Designing a nanobody against a bacterial 8-oxo-dGTP diphosphatase

The target is a bacterial 8-oxo-dGTP diphosphatase: MKHYEVVAAVFTDEQDRIYCARRKNDGELASKWEFPGGKIEAGETSEEALIREIKEELSADIEVLDYITTVNHQYTSFKLTMHAYYTKIKKGNLVLSEHTGEKWLKRKDLMTLDWAPADIPIVEILMKNMG

The starting nanobody, numbered sequentially and not by an antibody scheme, is: QLQLVETGGGLVKPGGSLRLSCVVSGFSLRYYPMAWVRQAPGKELEWVSTIASFIDDTYYEDSVRGRFTISTDNAKNTLYLQMSSLKPEDTAVYYCARELPSYSDEGGIFDPWGQGTQVTVSS

Structure prediction before any mutation:
């Protein structure tokens, strides 16, 4: 059985708001919201993958902070494991290259967005862990 | 309403080709694994192929590998199965289905399903 490991960056600001991103549409239905991230490549740690993915997608240098959770999505032909970490922008601003929108939301408001199915368990955990 | 509509089935000679289509409405197929599953007369459902666009990968049952190609057109929200080198044992009703994840050790759950399209491979 094939196993994919991906990482998700959860950015917080000084008001503990969460960065939410929306990918560009490629169809009639509106794109869903997601946390930035991507696949862990061979030989990378989760932190290395996060740093690389965010640089590629959002043109930002980041610091990887505390681990949040790991979600295992089991399918018939493959397993998708998502590792989520808090992250902080070290330098610059997030520059959307693959996304058409962004929002900074308080944790209580996260479920007002239409999230990608794979990200929903992370959203639920963030809402339970209100600081 | 979630809806999957299969088309493209028909009667074809051994060695022939068919292309099945599954038009999806009510959800965006790119966020879910999408599968073709078939049922031959008097037999149980048999998984054929899955495409997971969000991880850029495809999976095939051994008996169809190299003969069938699964693909999507995300802009049209449509799933395809290109079948070639068809054999009589490929005769079945072909369904498209969306796969939902399981958070236990069991495999995923197919929901919803289309109504199916008949493929008959006969001399």
């Amino acid at each position: 059985m094939k196993h994919y490991e991906v990482v998700a960056a959860v950015f917080t600001d000084e008001q503990d708001r969460i960065y939410c991103a929306r990918r560009k549409n490629d169809g009639e239905l509106a794109s869903k919201w997601e946390f930035p991230g991507g696949k862990i490549e061979a030989g990378e740690t989760s932190e290395e993958a996060l740093i690389r993915e965010i640089k590629e997608e959002l043109s930002a240098d980041i610091e990887v902070l505390d681990y949040i959770t790991t979600v295992n999505h089991q399918y018939t032909s493959f397993k998708l494991t998502m590792h989520a970490y808090y992250t902080k922008i070290k330098k610059g601003n997030l520059v959307l290259s693959e996304h058409t929108g962004e929002k900074w939301l308080k944790r209580k408001d996260l479920m007002t967005l239409d999230w990608a199915p794979a990200d929903i368990p992370i959203v639920e955990i963030l809402m339970k862990n209100m600081g | 309403q979630l809806q999957l509509v299969e088309t493209g089935g028909g009667l074809v000679k051994p060695g022939g080709s068919l292309r099945l289509s599954c038009v999806v409405s009510g959800f965006s197929l790119r966020y879910y694994p999408m599968a073709w599953v078939r049922q031959a007369p008097g037999k149980e459902l048999e998984w054929v192929s899955t495409i997971a666009s969000f991880i850029d990968d495809t999976y095939y049952e051994d008996s169809v590998r190299g003969r069938f190609t699964i693909s999507t057109d995300n802009a049209k929200n449509t799933l395809y199965l290109q079948m070639s080198s068809l054999k009589p044992e490929d005769t079945a009703v072909y369904y498209c289905a969306r796969e939902l994840p399981s958070y236990s050790d069991e495999g995923g759950i197919f929901d919803p399903w289309g109504q199916g399209t008949q493929v008959t491979v006969s001399s």

Every structure here comes from a model, and every effect on binding is computed from those structures rather than measured.

Variant 1. What does Y59R/S104T/G108T do to the starting nanobody? Prediction: it is expected to make a much weaker binder. At the start, Tyr59 in CDR2 lies against the target's Lys2, Ser77 and Phe78 and hydrogen-bonds to its Tyr4, while Ser104 and Gly108 in CDR3 only graze the surface. The model cannot place the variant reliably, so its contacts are unknown. A positive arginine beside the target's Lys2 is a plausible problem, but the three changes cannot be separated. The starting sequence remains the working design.

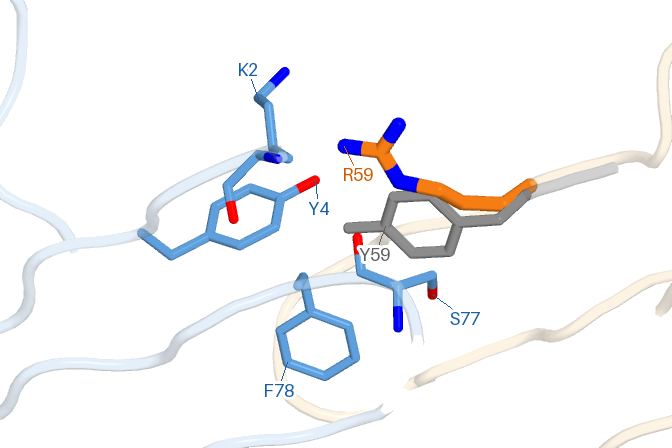
Y59R is shown with the old side chain in gray, the new one in orange, and the target's Lys2, Tyr4, Ser77 and Phe78 in blue. In every panel, a dashed line is a polar contact in that particular model; some don't hold up in repeat predictions, and the text doesn't count them.

Variant 2. How does G107P, in CDR3, affect binding? Prediction: the model expects it to improve binding, and it joins the working design. Gly107 brushes the target's Gln74, Tyr75 and Thr76, and proline stays just as peripheral, near Gln74 and Thr76. The new contact appears elsewhere in the loop, where the binder's Tyr103 reaches the target's Pro121. Proline restricts the backbone far more than glycine does, so it may help by holding CDR3 in a useful shape.

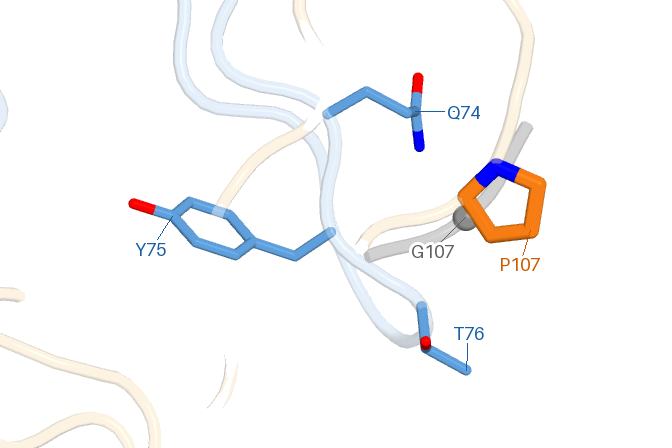
G107P is shown beside the target's Gln74, Tyr75 and Thr76.

Variant 3. What follows from Y32F/I55Y/S104D, one change in each CDR? Prediction: the variant is far less likely to bind, by the model, and is set aside. In the working design, Tyr32 rests on the target's Pro117, and Ile55 fits among its Tyr4, Lys39 and Phe78, with a backbone hydrogen bond to Lys39. The binder's Ser104 hardly participates. No dependable structure emerges for the variant. Tyrosine may be too bulky for position 55, though the other changes could also contribute.

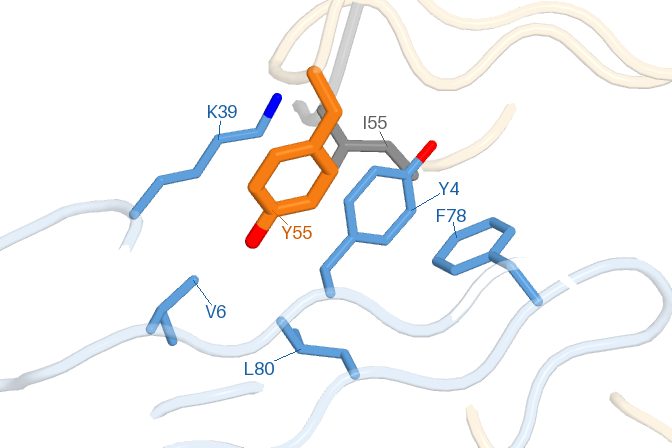
I55Y is shown with the target's Tyr4, Val6, Lys39, Phe78 and Leu80.

Variant 4. What about L100Y alone, in CDR3? Prediction: it is expected to give a weaker binder, so the working design keeps leucine. Leu100 makes only glancing contact with the target's Gln74 and Tyr75, and the larger tyrosine merely skims Tyr75. Elsewhere, the binder's framework residue Asn77 loses contact with the target's Leu29. These small differences do not clearly explain the result.

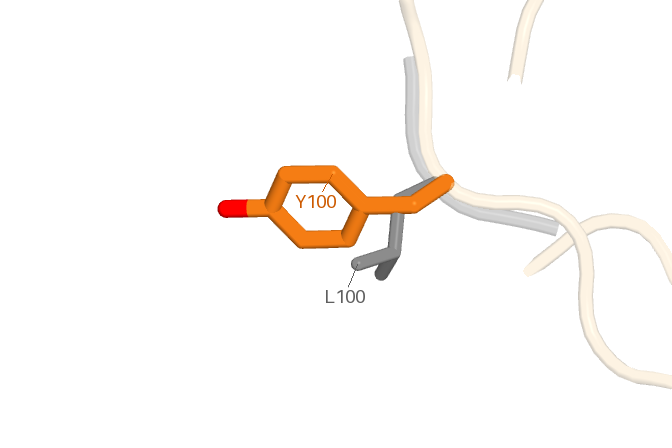
L100Y is shown with no target residue close enough to draw.

Variant 5. How does the nanobody fare with Y32M/I55Y/P101Y? Prediction: the model expects these changes to impair binding severely, and they are dropped. All three replace interface residues: Tyr32 against the target's Pro117, Ile55 against its Tyr4, Lys39 and Phe78, and Pro101 of CDR3 against its His73 and Tyr75. Again the model finds no convincing arrangement of the pair. I55Y is shared with variant 3, which adds to the suspicion of crowding without isolating it.

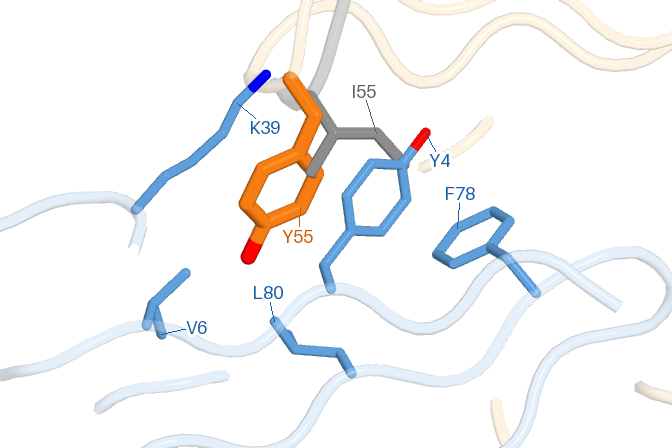
I55Y is shown among the target's Tyr4, Val6, Lys39, Phe78 and Leu80.

Variant 6. What happens with Y59E/P101Y? Prediction: the variant is expected to be a much weaker binder and is not kept. The binder's Glu59 forms a salt bridge with the target's Lys2 and still touches Ser77, but gives up tyrosine's contact with Phe78 and hydrogen bond to Tyr4. The binder's Tyr101 keeps proline's partners and adds the target's Pro117. CDR2 gains contacts with the target's Leu80 and Lys2, but the binder's Phe54 leaves the target's Phe78, and Tyr103 in CDR3 loses its hydrogen bond to the target's His73. A new salt bridge need not repay what is disturbed around it.

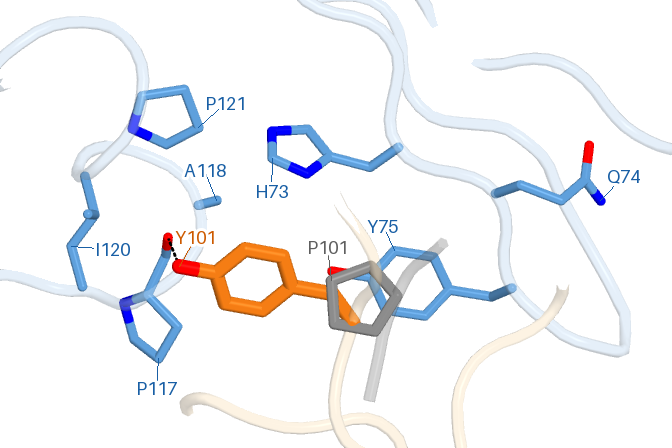
P101Y is shown with target residues including His73, Tyr75, Pro117 and Pro121.

Variant 7. What does P101I do on its own? Prediction: it makes the nanobody less likely to bind, by the model, so Pro101 stays. Isoleucine keeps the contact with the target's Tyr75 but trades its His73 for Pro117. The binder's Tyr103 also shifts its hydrogen bond from the target's His73 to the backbone of Pro117. Closer packing by the binder's Pro107 apparently does not compensate. Both replacements of Pro101 that yield a structure lose that His73 bond, suggesting that proline helps position the loop.

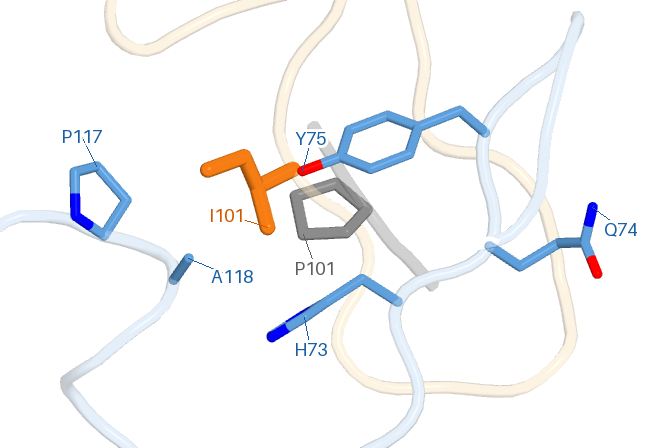
P101I is shown with the target's His73, Gln74, Tyr75, Pro117 and Ala118.

Variant 8. What is the effect of E106S, which removes a negative charge from CDR3? Prediction: binding is expected to be about the same, and the working design retains Glu106. Glutamate and serine alike only brush the target's Gln74, so this side chain seems to contribute little to the interface.

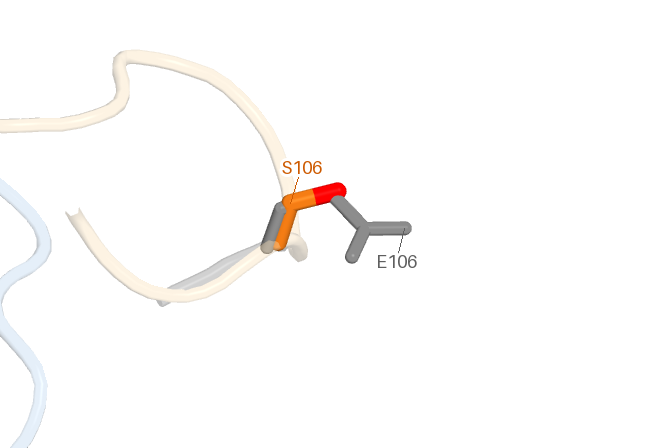
E106S is shown with no target residue within drawing distance.

Variant 9. Where does I55V/Y59L/L100Y lead? Prediction: the variant is expected to be a stronger binder and becomes the working design. The smaller Val55 keeps its contact with the target's Tyr4 and its backbone hydrogen bond to Lys39, but no longer packs against Lys39 or Phe78. The binder's Leu59 covers the target's Lys2, Ser77 and Phe78 as tyrosine does, without the hydrogen bond to Tyr4. The binder's Tyr100 stays peripheral. Some contacts elsewhere are lost, but the target's Ser77 gains packing from the binder's Trp47 and a hydrogen bond from its Thr50. Smaller CDR2 side chains may let this face settle closer. L100Y is unfavorable alone, so its presence here does not show that it helps.

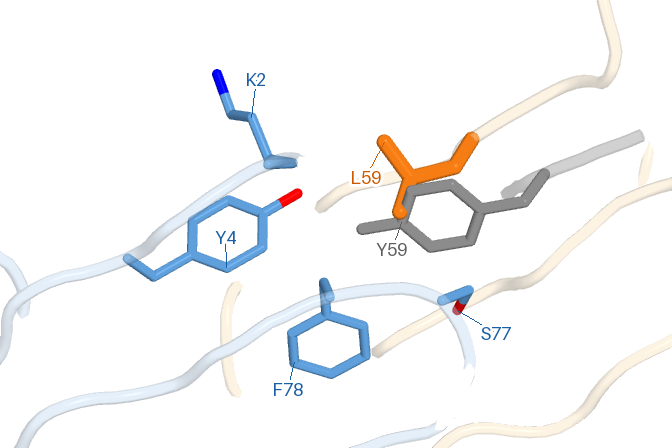
Y59L is shown with the target's Lys2, Tyr4, Ser77 and Phe78.

Variant 10. How does R30F/Y103H, in CDR1 and CDR3, compare? Prediction: the model expects the pair to impair binding greatly, and neither is kept. The binder's Arg30 forms a salt bridge with the target's Asp26, although it also sits near the target's like-charged Arg23. Phenylalanine lies against Arg23 but cannot make the bridge. The binder's His103 preserves the packing and hydrogen bond with the target's His73, yet loses tyrosine's reach to Val71 and Pro121. Either loss could matter.

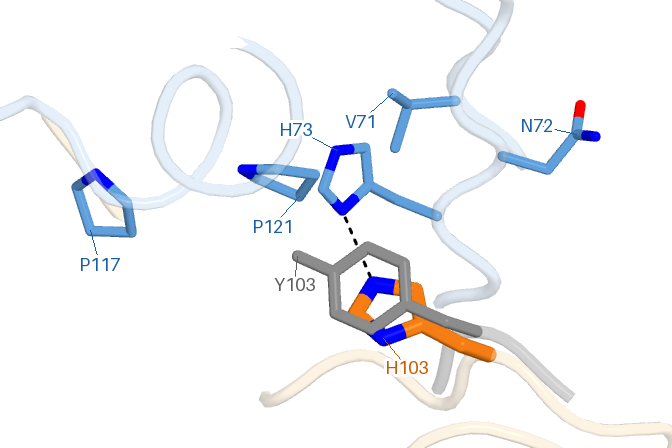
Y103H is shown with the target's Val71, Asn72, His73, Pro117 and Pro121.

Variant 11. And what about R30S alone? Prediction: it is expected to yield a weaker binder, so Arg30 stays. The short, neutral serine only grazes the target's Arg23 and loses both the packing and the salt bridge with its Asp26. The attraction to Asp26 thus appears to outweigh any repulsion from Arg23.

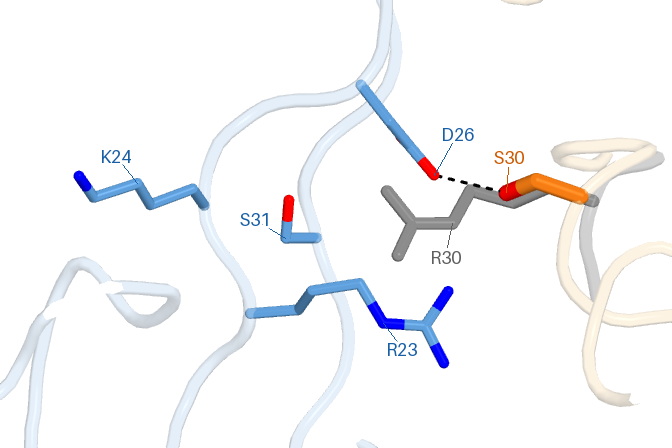
R30S is shown with the target's Arg23, Lys24, Asp26 and Ser31.

Variant 12. What comes of Y31F, in CDR1? Prediction: by the model, the variant is less likely to bind, and Tyr31 is retained. Tyrosine lies against the target's Lys32, Ala116 and Pro117 and hydrogen-bonds to the Lys32 backbone. Phenylalanine still meets Lys32 and Pro117, but the bond and the Ala116 contact disappear. Since the side chains differ only by a hydroxyl, that group probably helps anchor the ring.

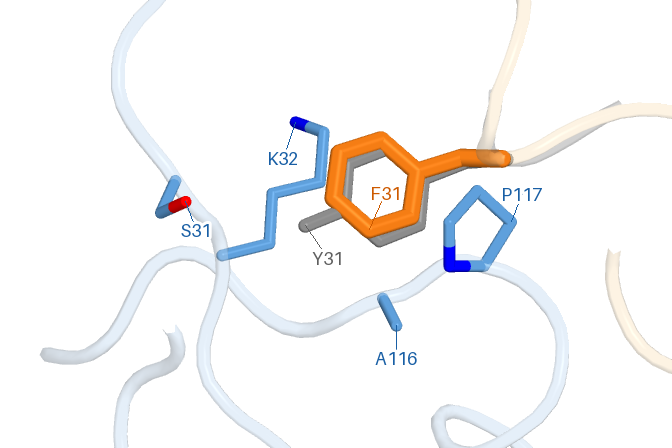
Y31F is shown with the target's Ser31, Lys32, Ala116 and Pro117.

Variant 13. What does F54I/I109T, in CDR2 and CDR3, bring? Prediction: the pair is expected to improve binding, and both changes enter the working design. The binder's Phe54 touches the target's Tyr75 and Leu80, whereas isoleucine touches only Leu80. The binder's Thr109 keeps the same backbone hydrogen bond to the target's Thr76 as isoleucine. The target's Leu29 now meets the binder's Asn77 in place of Ser28. The contacts offer no clear reason for the gain, and neither change can be credited alone.

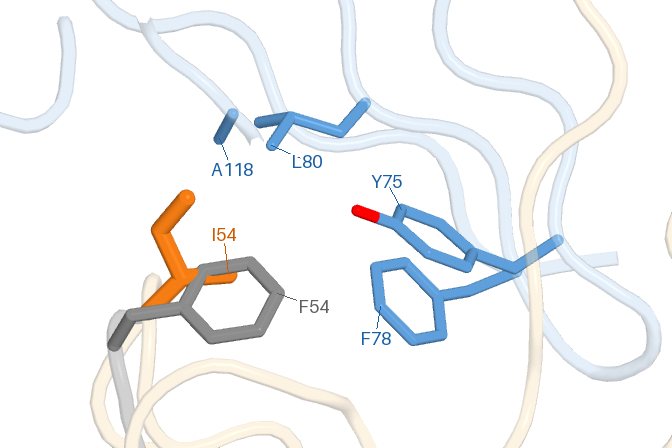
F54I is shown with the target's Tyr75, Phe78, Leu80 and Ala118.

Variant 14. How does the design respond to S104M/E106Q, both in CDR3? Prediction: it is expected to become a much weaker binder, so both changes are discarded. The original residues only skim the target's Gln74, and their replacements make no lasting contact. Nearby, however, the binder's Tyr103 loses the target's Val71 and all of its hold on His73, despite gains elsewhere. Residues that scarcely meet the target may still shape the loop that presents an important neighbor.

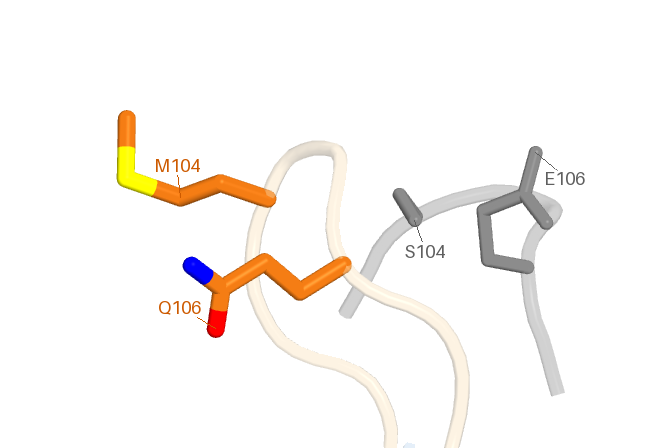
S104M/E106Q is shown with the old binder laid onto the new pose and no target residue close enough to draw.

Variant 15. What results from S28F/F110M, in CDR1 and CDR3? Prediction: the model makes this variant less likely to bind, and the working design stands. The binder's Ser28 brushes the target's Leu29, while phenylalanine settles on its Ala30. The binder's Met110 rests on the target's Thr76, as Phe110 does. Framework Asn77 loses the target's Leu29, but it also does so in the favorable variant 9, so the cause remains uncertain.

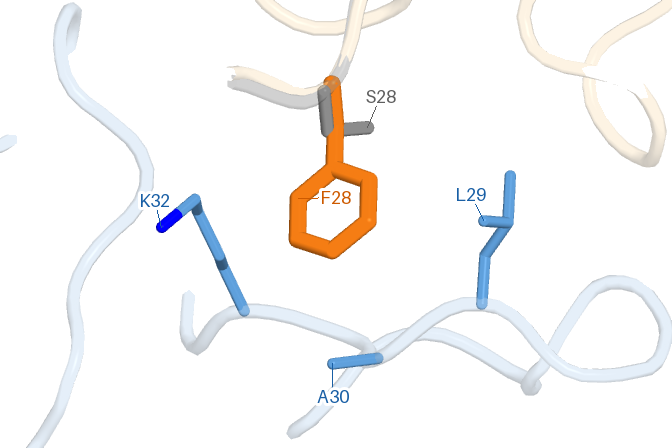
S28F is shown with the target's Leu29, Ala30 and Lys32.

Variant 16. How does Y32F/D57L, in CDR1 and CDR2, turn out? Prediction: the model expects it to impair binding, and it is not carried forward. The binder's Phe32 keeps tyrosine's contact with the target's Pro117. The binder's Asp57 both touches and hydrogen-bonds to the target's Tyr4, whereas leucine meets Tyr4 and Phe78 without that bond. The binder's Val55 also moves from the target's Tyr4 to its Leu80, which loses the binder's Ile54. The missing polar anchor and rearranged CDR2 are plausible causes, although D57L is not tested alone.

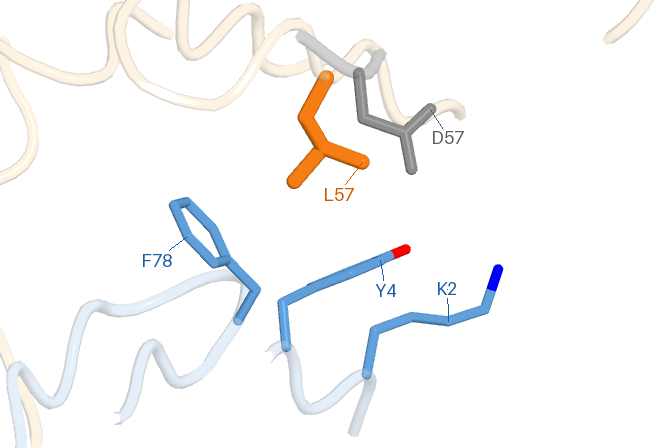
D57L is shown with the target's Lys2, Tyr4 and Phe78.

Variant 17. What do the two arginines of Y31R/F110R do? Prediction: they leave the nanobody far less likely to bind, by the model, and are rejected. Arg31 still touches the target's Lys32 but loses tyrosine's hydrogen bond and its contacts with Ala116 and Pro117. It also brings positive charge near the target's Arg23. The binder's Arg110 stays on the target's Thr76 and adds a hydrogen bond to Ser77, while the binder's Glu99 loses the target's Tyr75. Harm at position 31 would fit variant 12, though both changes may contribute.

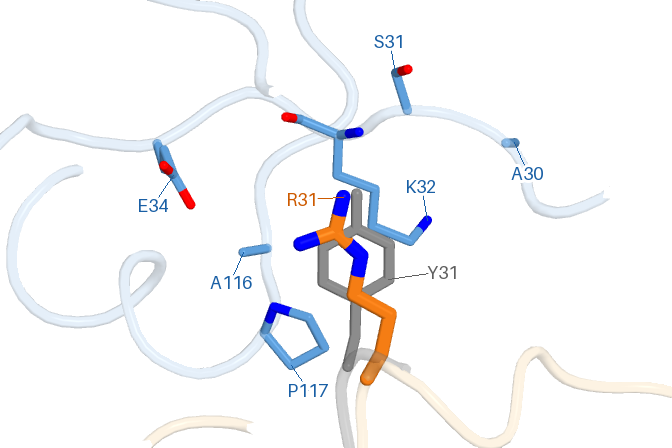
Y31R is shown with target residues including Lys32, Glu34, Ala116 and Pro117.

The best design is variant 13, which carries F54I/I55V/Y59L/L100Y/G107P/I109T relative to the start. It is expected to be a much stronger binder than the starting nanobody, and its interface is modelled with confidence.

Its sequence is: QLQLVETGGGLVKPGGSLRLSCVVSGFSLRYYPMAWVRQAPGKELEWVSTIASIVDDTLYEDSVRGRFTISTDNAKNTLYLQMSSLKPEDTAVYYCAREYPSYSDEPGTFDPWGQGTQVTVSS

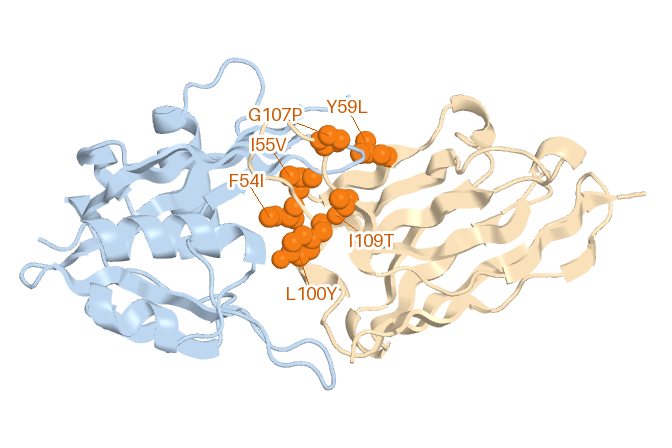
The whole final complex is shown with the target in pale blue, the binder in pale orange, and the side chains that differ from the start as orange spheres.

For this target, the predictions favor a CDR3 that follows target residues Val71 to Ser77. The binder's Glu99 hydrogen-bonds to the target's Thr76 and Ser77, and the loop's backbone bonds to its Gln74 and Thr76. Proline suits binder positions 101 and 107, probably by setting the loop's shape. Tyrosine at 103 spans the target's Val71, His73 and Pro121 and hydrogen-bonds to His73.

In CDR1, the predictions favor a long, positive side chain at 30 for the target's Asp26, and tyrosine at 31, with its ring against the target's Pro117 and a hydrogen bond to the Lys32 backbone. In CDR2, they favor moderately sized aliphatic residues at 54, 55 and 59, facing the target's Leu80, Tyr4 and Phe78 respectively, with Asp57 as a polar partner for that Tyr4. The CDR2 preferences rest on combined changes and are less certain.

The predictions argue against removing the Arg30 salt bridge or the Tyr31 hydroxyl, enlarging position 101, or altering CDR3 so that Tyr103 loses its partners. More tentatively, they disfavor tyrosine at binder position 55, a charge at 59 and arginine at 31.